# Designing a minibinder against an Asgard ArsR family regulator

The target was an ArsR family transcriptional regulator from the Asgard group.

Target sequence: MAKIFEYMLNHSHISPGKRKVMEPINLTESDIEELSKVFQTLSDPSRLRIIEILTQDENITVSEIAERVNLSVSSVSHQLSKLKDRGFVGAKKIGRKAIYRVKDDCIYSILRRATVHVRDQ

Starting binder: MKTITKEQAEEIAKELIEMVKEGDKKLDVMDAAIYYIKEIWGISSDDDEKFEKNEAALDKYAQEIYDIVLANQ

Predicted starting complex, target first:
């Protein structure tokens, strides 16, 4: 009994005293396909910078984002349209203008947790 | 290479000038111009190849429209 407990601690990346029962992840083939698309979208450094800026400034325009990331307005505009259509950001339309914001608290949480992970390496 | 005519550029600029006059102080004229040009050329958010092929032309014409709008402020 004690030996099994020590085995579990030695093969866990969780420190003693912070026990976390890892529930199984049961993914359908559809879930795998959709998760793959999510991570493909997030793997672009320019898109990560755009998302970061959107978490910092709720009223920033596309032209202002483009200036901050040193990309063309058309490039940033196209990337924001893609992020919107894939559900990462929302747009509030005023005529032909869109104000983008990070739409899904889940995506924000994913990025924050991934940041903690890479910093702990 | 995709183009827009001077008449198309002036028509888009006229519409954007009217939006500015209606008091939309947050209107991003460059982004709005890009939206109109992408509509004319049929560039969707999923069409990266068509976007990349025409990105330079898109920037050029959006800037021309922006300059027209700015000159009429």
């Amino acid at each position: 009994m004690a030996k099994i407990f020590e085995y579990m601690l030695n093969h866990s990346h969780i420190s003693p005293g912070k026990r976390k029962v890892m529930e199984p992840i049961n993914l359908t083939e559809s879930d795998i396909e959709e998760l793959s698309k999510v991570f493909q979208t997030l793997s672009d450094p320019s898109r990560l910078r755009i998302i970061e800026i959107l978490t910092q400034d709720e009223n920033i325009t596309v032209s202002e984002i483009a200036e901050r990331v040193n990309l063309s307005v058309s490039s940033v505009s196209h990337q924001l349209s893609k992020l919107k259509d894939r559900g990462f950001v929302g747009a509030k339309k005023i005529g032909r203008k869109a104000i983008y914001r990070v739409k899904d608290d889940c995506i924000y949480s994913i990025l924050r947790r991934a940041t903690v992970h890479v910093r702990d390496q | 290479m995709k183009t827009i005519t001077k008449e198309q550029a002036e028509e888009i600029a006229k519409e954007l000038i009217e939006m500015v006059k209606e008091g939309d102080k947050k209107l991003d004229v460059m982004d709005a111009a890009i939206y109109y040009i992408k509509e004319i050329w049929g560039i969707s958010s999923d069409d990266d190849e068509k976007f990349e092929k025409n990105e330079a032309a898109l920037d050029k014409y959006a800037q021309e429209i922006y300059d027209i709008v700015l000159a009429n402020q």

All structures and binding outcomes here are computed predictions, with no affinity measurements behind them.

## Step 1: L27A/K38F

Both mutations fell in the binder's second helix, where Leu27 packed against the target's Lys97 and Lys38 hydrogen-bonded to its His78. The pair brought a large predicted gain and became the template for further mutations.

Ala27 settled against target Ser63, and Phe38 against Ser77 and His78. The binder's first helix also engaged more closely, with Glu15 forming a salt bridge to target Arg96 and Leu16 packing on it. The smaller alanine may have let the binder reseat while the ring covered a helical surface, but their contributions could not be separated.

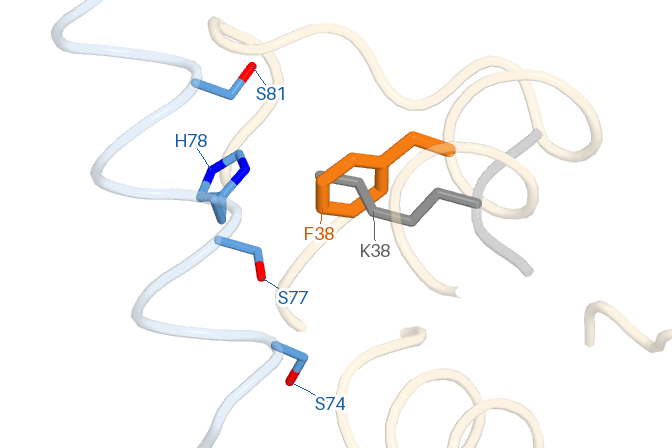
K38F near target Ser77 and His78, with the old side chain gray, the new one orange and target residues blue. The close-ups each come from a single predicted structure, whose polar contacts are dashed; the description keeps to bonds found in a majority of the models.

## Step 2: D46L/E55M

The binder's loop residue Asp46 only grazed target Lys82 and Arg86, while Glu55, in the third helix, hydrogen-bonded to target Ser72. The predicted loss was large, and no reliable pose emerged. Two acids had given way to hydrophobic side chains beside polar target residues, and either could have been responsible.

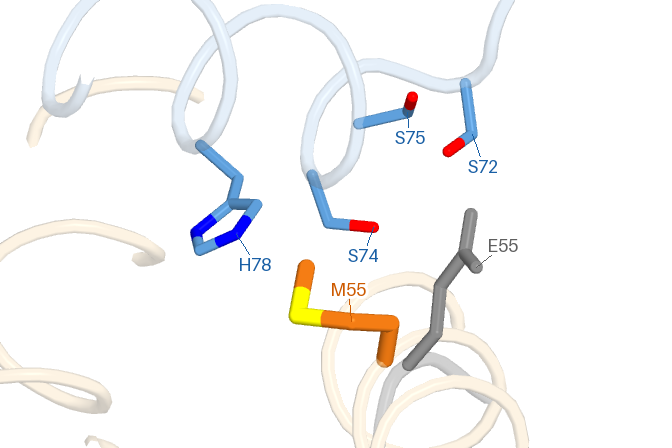
E55M laid onto the template's pose, near target Ser72, Ser74 and Ser75.

## Step 3: I34Y/E55R

Binder Ile34, in the second helix, packed against target Val73 and Ser74; its replacement came with a charge reversal at Glu55, the partner of target Ser72. A large predicted loss followed. The complex could not be modelled with confidence, so crowding by either larger side chain remained only a guess.

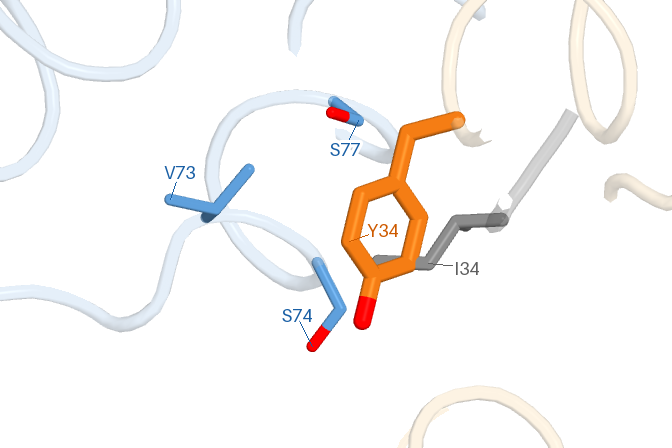
I34Y beside target Val73, Ser74 and Ser77.

## Step 4: K25S/D31E

Lys25, in a binder loop, touched target Ser63 and formed a salt bridge with Glu67. Asp31, in the second helix, packed on target Val62 and hydrogen-bonded to Ser77. Together the mutations gave a large predicted loss.

Ser25 made no lasting contact, and Glu31 kept Val62 but missed the Ser77 bond. Binder Asp28 also lost its bonds to the target backbone, suggesting that this end of the helix had shifted.

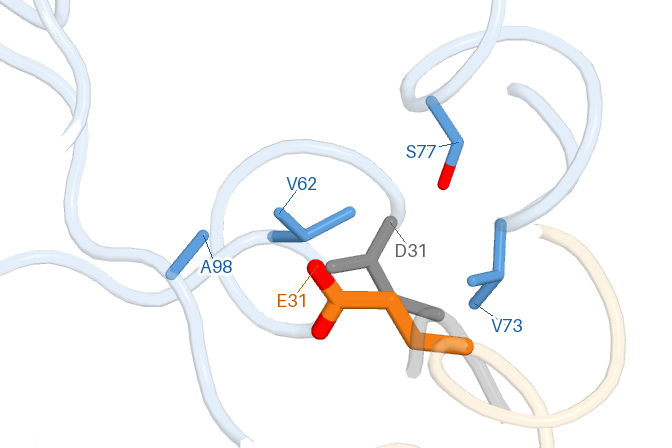
D31E among target Val62, Val73, Ser77 and Ala98.

## Step 5: D46W

Tryptophan replaced binder Asp46, which barely reached target Lys82 and Arg86. Predicted binding was essentially unchanged, and the template stayed.

Trp46 merely brushed target His78 and Lys82, so this position probably lay too far out for bulk to matter. Other contacts were exchanged without evident cost, including the loss of the packing made by binder Phe38.

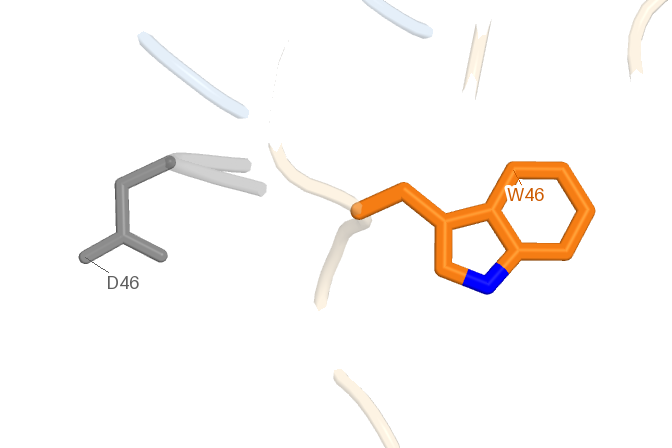
D46W with the old binder laid onto the new pose and no target residue close enough to draw.

## Step 6: D28E

Asp28, near the start of the binder's second helix, hydrogen-bonded to the backbone of target Val62 and Ser63 and to the Ser63 side chain, and packed against Lys97. One extra methylene produced a large predicted loss.

Glu28 bonded to target Thr61 instead, and binder Lys25 lost its contacts. A short carboxylate is well suited to accepting hydrogen bonds from backbone amides at the start of a helix, and the longer one apparently could not reproduce that geometry.

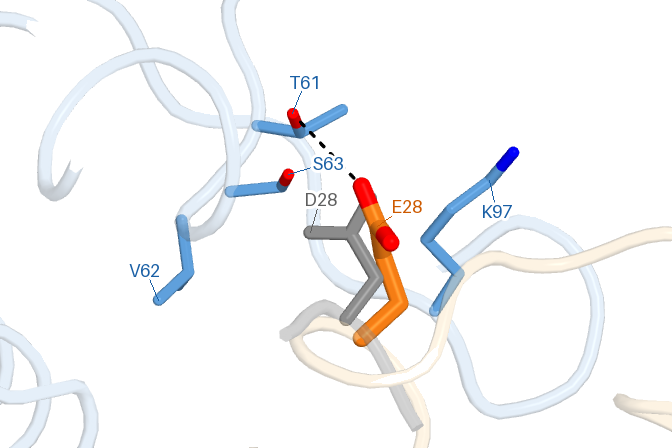
D28E beside target Thr61, Val62, Ser63 and Lys97.

## Step 7: E15Q/D28K

This step neutralized binder Glu15, which paired with target Arg96, and reversed the charge of Asp28, which bonded to target Val62 and Ser63. The result was a large predicted loss with no trustworthy pose. Lysine cannot accept those backbone bonds and glutamine cannot form a salt bridge, so both mutations may have contributed.

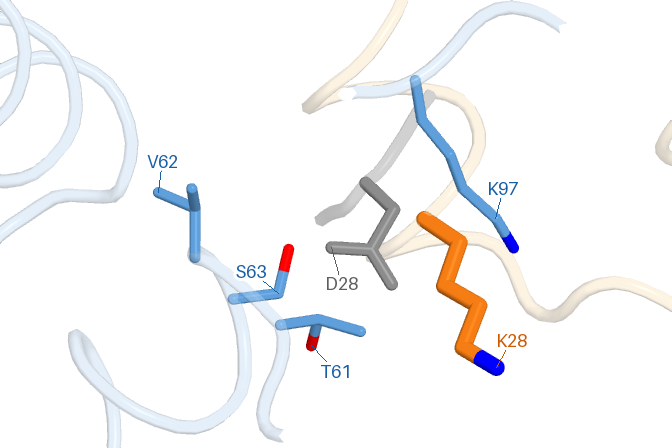
D28K near target Val62, Ser63 and Lys97.

## Step 8: I34Q

Binder Ile34, resting on target Val73 and Ser74, became glutamine. The predicted loss was large, and the binder found no convincing placement. A flexible polar side chain was probably a poor substitute for compact hydrophobic packing against the valine.

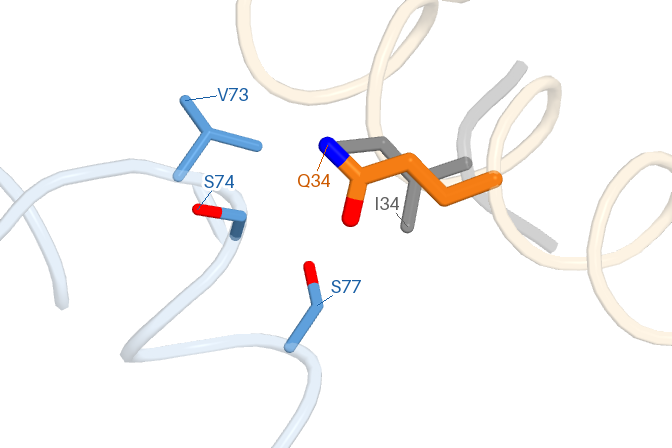
I34Q beside target Val73, Ser74 and Ser77.

## Step 9: I34F

Phenylalanine next took the place of binder Ile34 against target Val73 and Ser74. It also brought a large predicted loss.

Phe34 kept both contacts and added target Ser77, but binder Phe38 lost that serine and Asp59 lost its bond to the target's Ser74 backbone. The ring seemed to displace its neighbors, implying that shape mattered here as well as hydrophobicity.

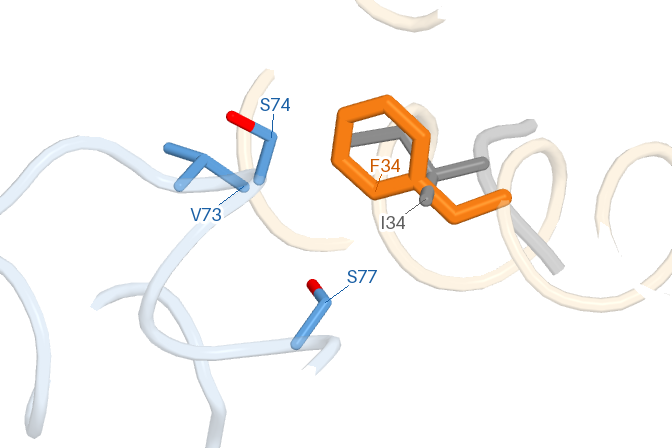
I34F beside target Val73, Ser74 and Ser77.

## Step 10: D28H

Histidine replaced binder Asp28 at its hydrogen bonds with target Val62 and Ser63. The model returned a large predicted loss and no dependable pose. An imidazole is bulkier and usually uncharged, and presumably could not match the carboxylate's fit to the backbone.

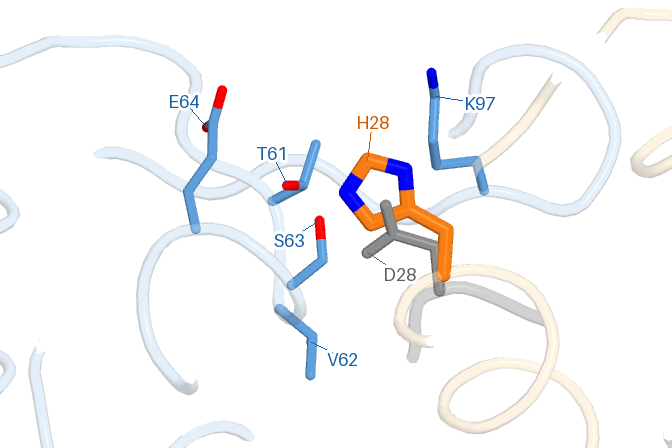
D28H laid onto the template's pose, near target Val62, Ser63 and Lys97.

## Step 11: E15L/S45D

Binder Glu15 formed the salt bridge with target Arg96. Ser45, in a binder loop, packed on target Ser81, Lys82 and Asp85 and hydrogen-bonded to the last two. Replacing both led to a large predicted loss.

Leu15 hardly reached Arg96, while Asp45 moved to bond with target His78 and Ser81, and binder Phe38 lost its packing. The missing salt bridge and an added negative charge near target Asp85 were both plausible causes.

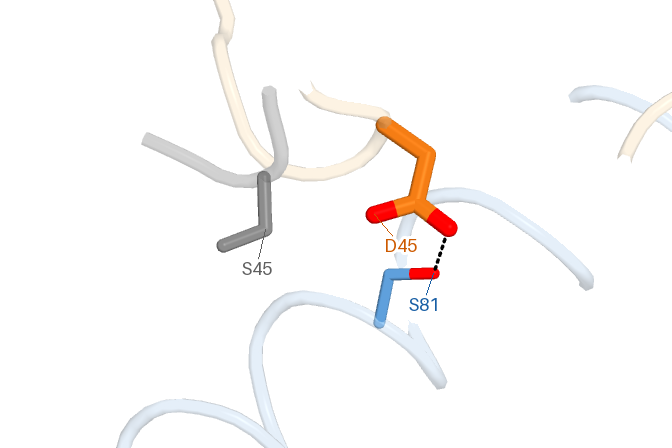
S45D near target Ser81, with the old binder laid onto the new pose.

## Step 12: D48N/E55D

In the binder's third helix, Asp48 hydrogen-bonded to target His78 and formed a salt bridge with Lys82, while Glu55 reached Ser72. These chemically conservative mutations gave a large predicted loss.

Asn48 retained only a hydrogen bond to Lys82, and Asp55 bonded to target Ser74 in place of Ser72. Lost charge at one position, lost reach at the other, or both may have loosened the helix.

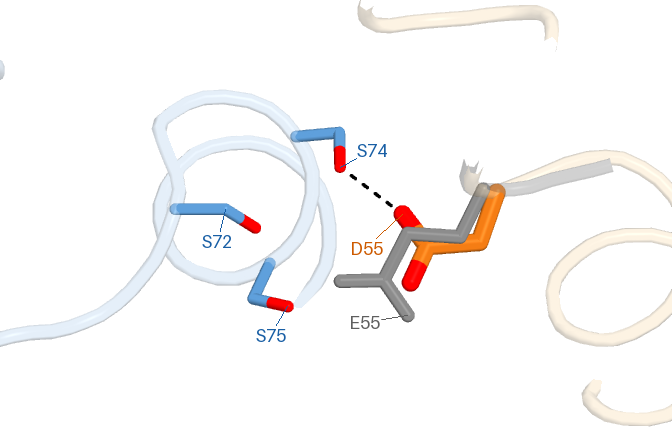
E55D near target Ser72, Ser74 and Ser75.

## Step 13: D24N/F38I

The binder's loop residue Asp24 formed a salt bridge with target Lys97, and Phe38 covered target Ser77 and His78. This pair gave a clear predicted loss, though a milder one than the earlier losses.

Asn24 still hydrogen-bonded to Lys97, whereas Ile38 had no stable contact. Isoleucine probably lacked the ring's reach, but the lost charge could equally explain the result, especially as Phe38 had disengaged without penalty in step 5.

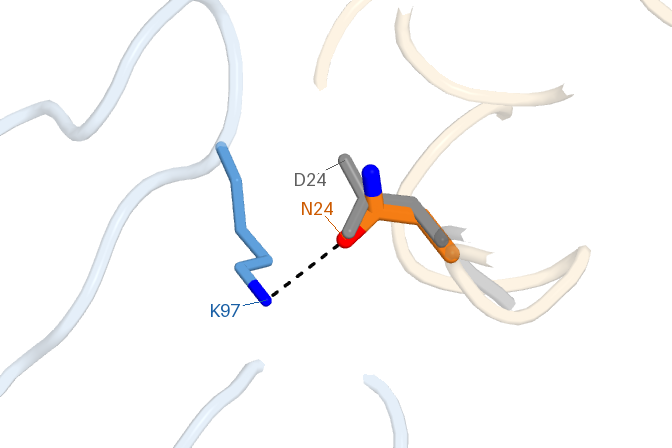
D24N beside target Lys97.

## Step 14: E55L

Binder Glu55, the hydrogen-bond partner of target Ser72, was now changed alone. Leucine brought a large predicted loss.

Leu55 packed on target Ser74, while binder Phe51 lost that contact and Asp48 lost its bond to target His78. This serine-rich patch appeared to prefer an acceptor with glutamate's reach, consistent with the paired mutations to methionine, arginine and aspartate.

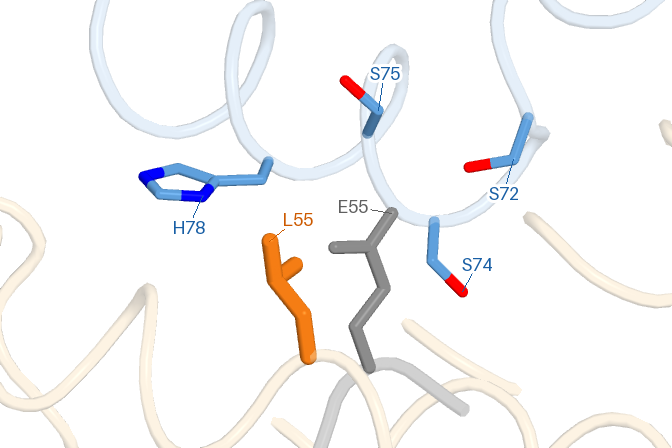
E55L near target Ser72, Ser74, Ser75 and His78.

## Step 15: D31Q

Binder Asp31, which touched target Val62 and bonded to Ser77, became glutamine. The predicted loss was large.

Gln31 packed on target Val62 and Val73 but made no bond to Ser77, and the binder's first helix lost contacts with target Arg96 and Lys97. As with glutamate, a longer, flexible side chain seemed unable to place its polar end on the serine.

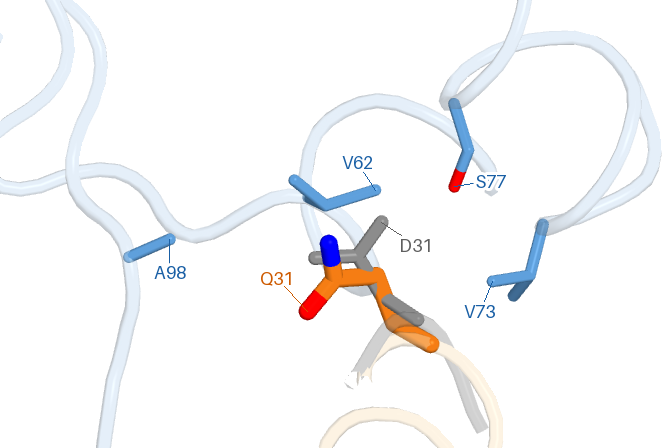
D31Q among target Val62, Val73, Ser77 and Ala98.

## Step 16: M19K

Met19, in the binder's first helix, lay against target Arg96 and Lys97. Lysine there caused a large predicted loss.

Lys19 kept contact with Arg96 and gained a backbone hydrogen bond, but left Lys97, and the salt bridge from binder Glu15 disappeared. A positive charge probably sat badly beside two basic residues whose aliphatic stems methionine could cover without repulsion.

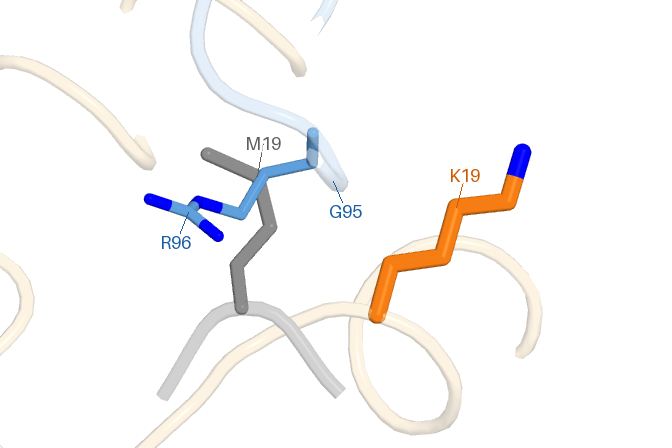
M19K near target Gly95 and Arg96, with the old binder laid onto the new pose.

## Step 17: D31H

Histidine was tried at binder Asp31, the residue touching target Val62 and bonding to Ser77. It delivered a clear predicted gain and became the template.

His31 packed on target Val62, Ser77 and Tyr100 and hydrogen-bonded to the last two, although binder Lys25 gave up its salt bridge to target Glu67. The rigid ring, with two nitrogens, apparently kept the serine bond that glutamate and glutamine had missed while also reaching the tyrosine on the target's strand.

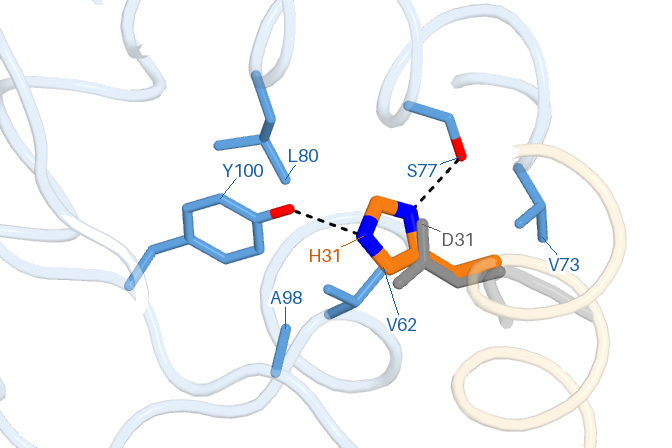
D31H among target Val62, Ser77 and Tyr100.

## Step 18: S45P/K53E

Binder Ser45 lay against target Ser81, Lys82 and Asp85, bonding to the last two; Lys53, in the third helix, had no persistent target contact. There was no appreciable predicted change, so the template was retained.

Pro45 preserved the packing without the hydrogen bonds, and Glu53 remained out of contact. Those bonds therefore looked dispensable, provided a compact residue filled the space.

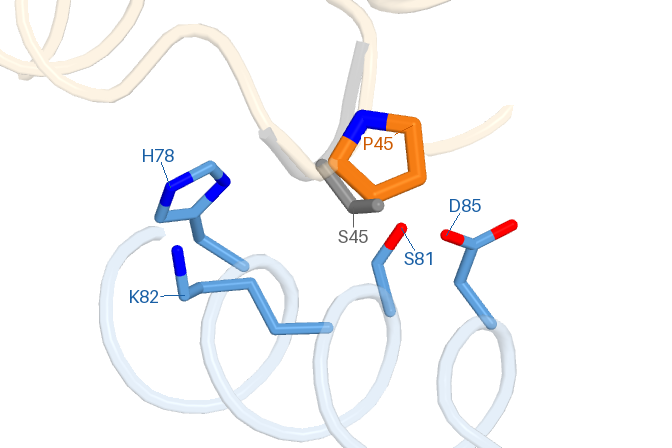
S45P near target Ser81, Lys82 and Asp85.

## Step 19: D28W/S45R

Large side chains replaced binder Asp28, bonded to the backbone of target Val62 and Ser63, and Ser45, nestled against target Ser81, Lys82 and Asp85. A large predicted loss resulted, without a credible pose. The earlier substitutions at position 28 made tryptophan a likely culprit, though arginine may also have contributed.

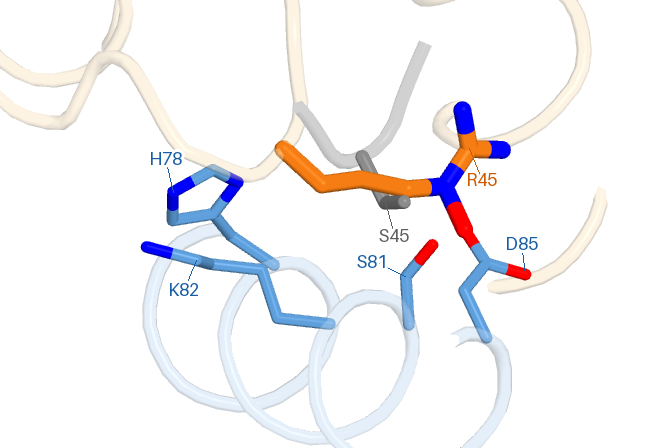
S45R near target His78, Ser81, Lys82 and Asp85.

## What this target wants from a binder

The best design came from step 17 and carried L27A/D31H/K38F. It showed a large predicted gain over the start, with a confidently modelled interface.

Final binder: MKTITKEQAEEIAKELIEMVKEGDKKADVMHAAIYYIFEIWGISSDDDEKFEKNEAALDKYAQEIYDIVLANQ

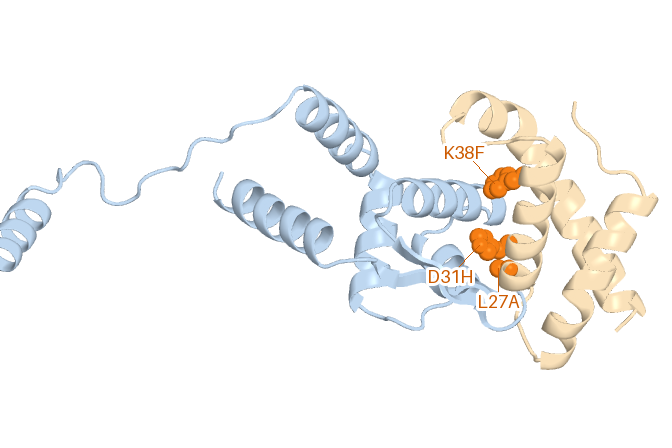
The final complex, with the target pale blue, the binder pale orange and side chains differing from the start as orange spheres.

The predictions favor a precisely fitted second helix on the binder: a short carboxylate at 28 for the backbone of target Val62 and Ser63, histidine at 31 bridging target Ser77 and Tyr100, and a compact hydrophobe, isoleucine, at 34 against target Val73. Alanine at 27 and phenylalanine at 38 were favored as a pair.

On one flank, they favor neutral Met19 on the binder against target Arg96 and Lys97. On the other, they favor binder Glu55 reaching target Ser72. The binder's acids at 15, 24 and 48 also look worth keeping opposite the target's basic residues, although each was changed only in combination. Binder positions 46 and 53 appeared more permissive, and 45 accepted proline.

The predictions argue against lengthening or replacing the binder's Asp28, long flexible side chains at 31, aromatic or polar ones at 34, positive charge at 19, and a hydrophobe at 55.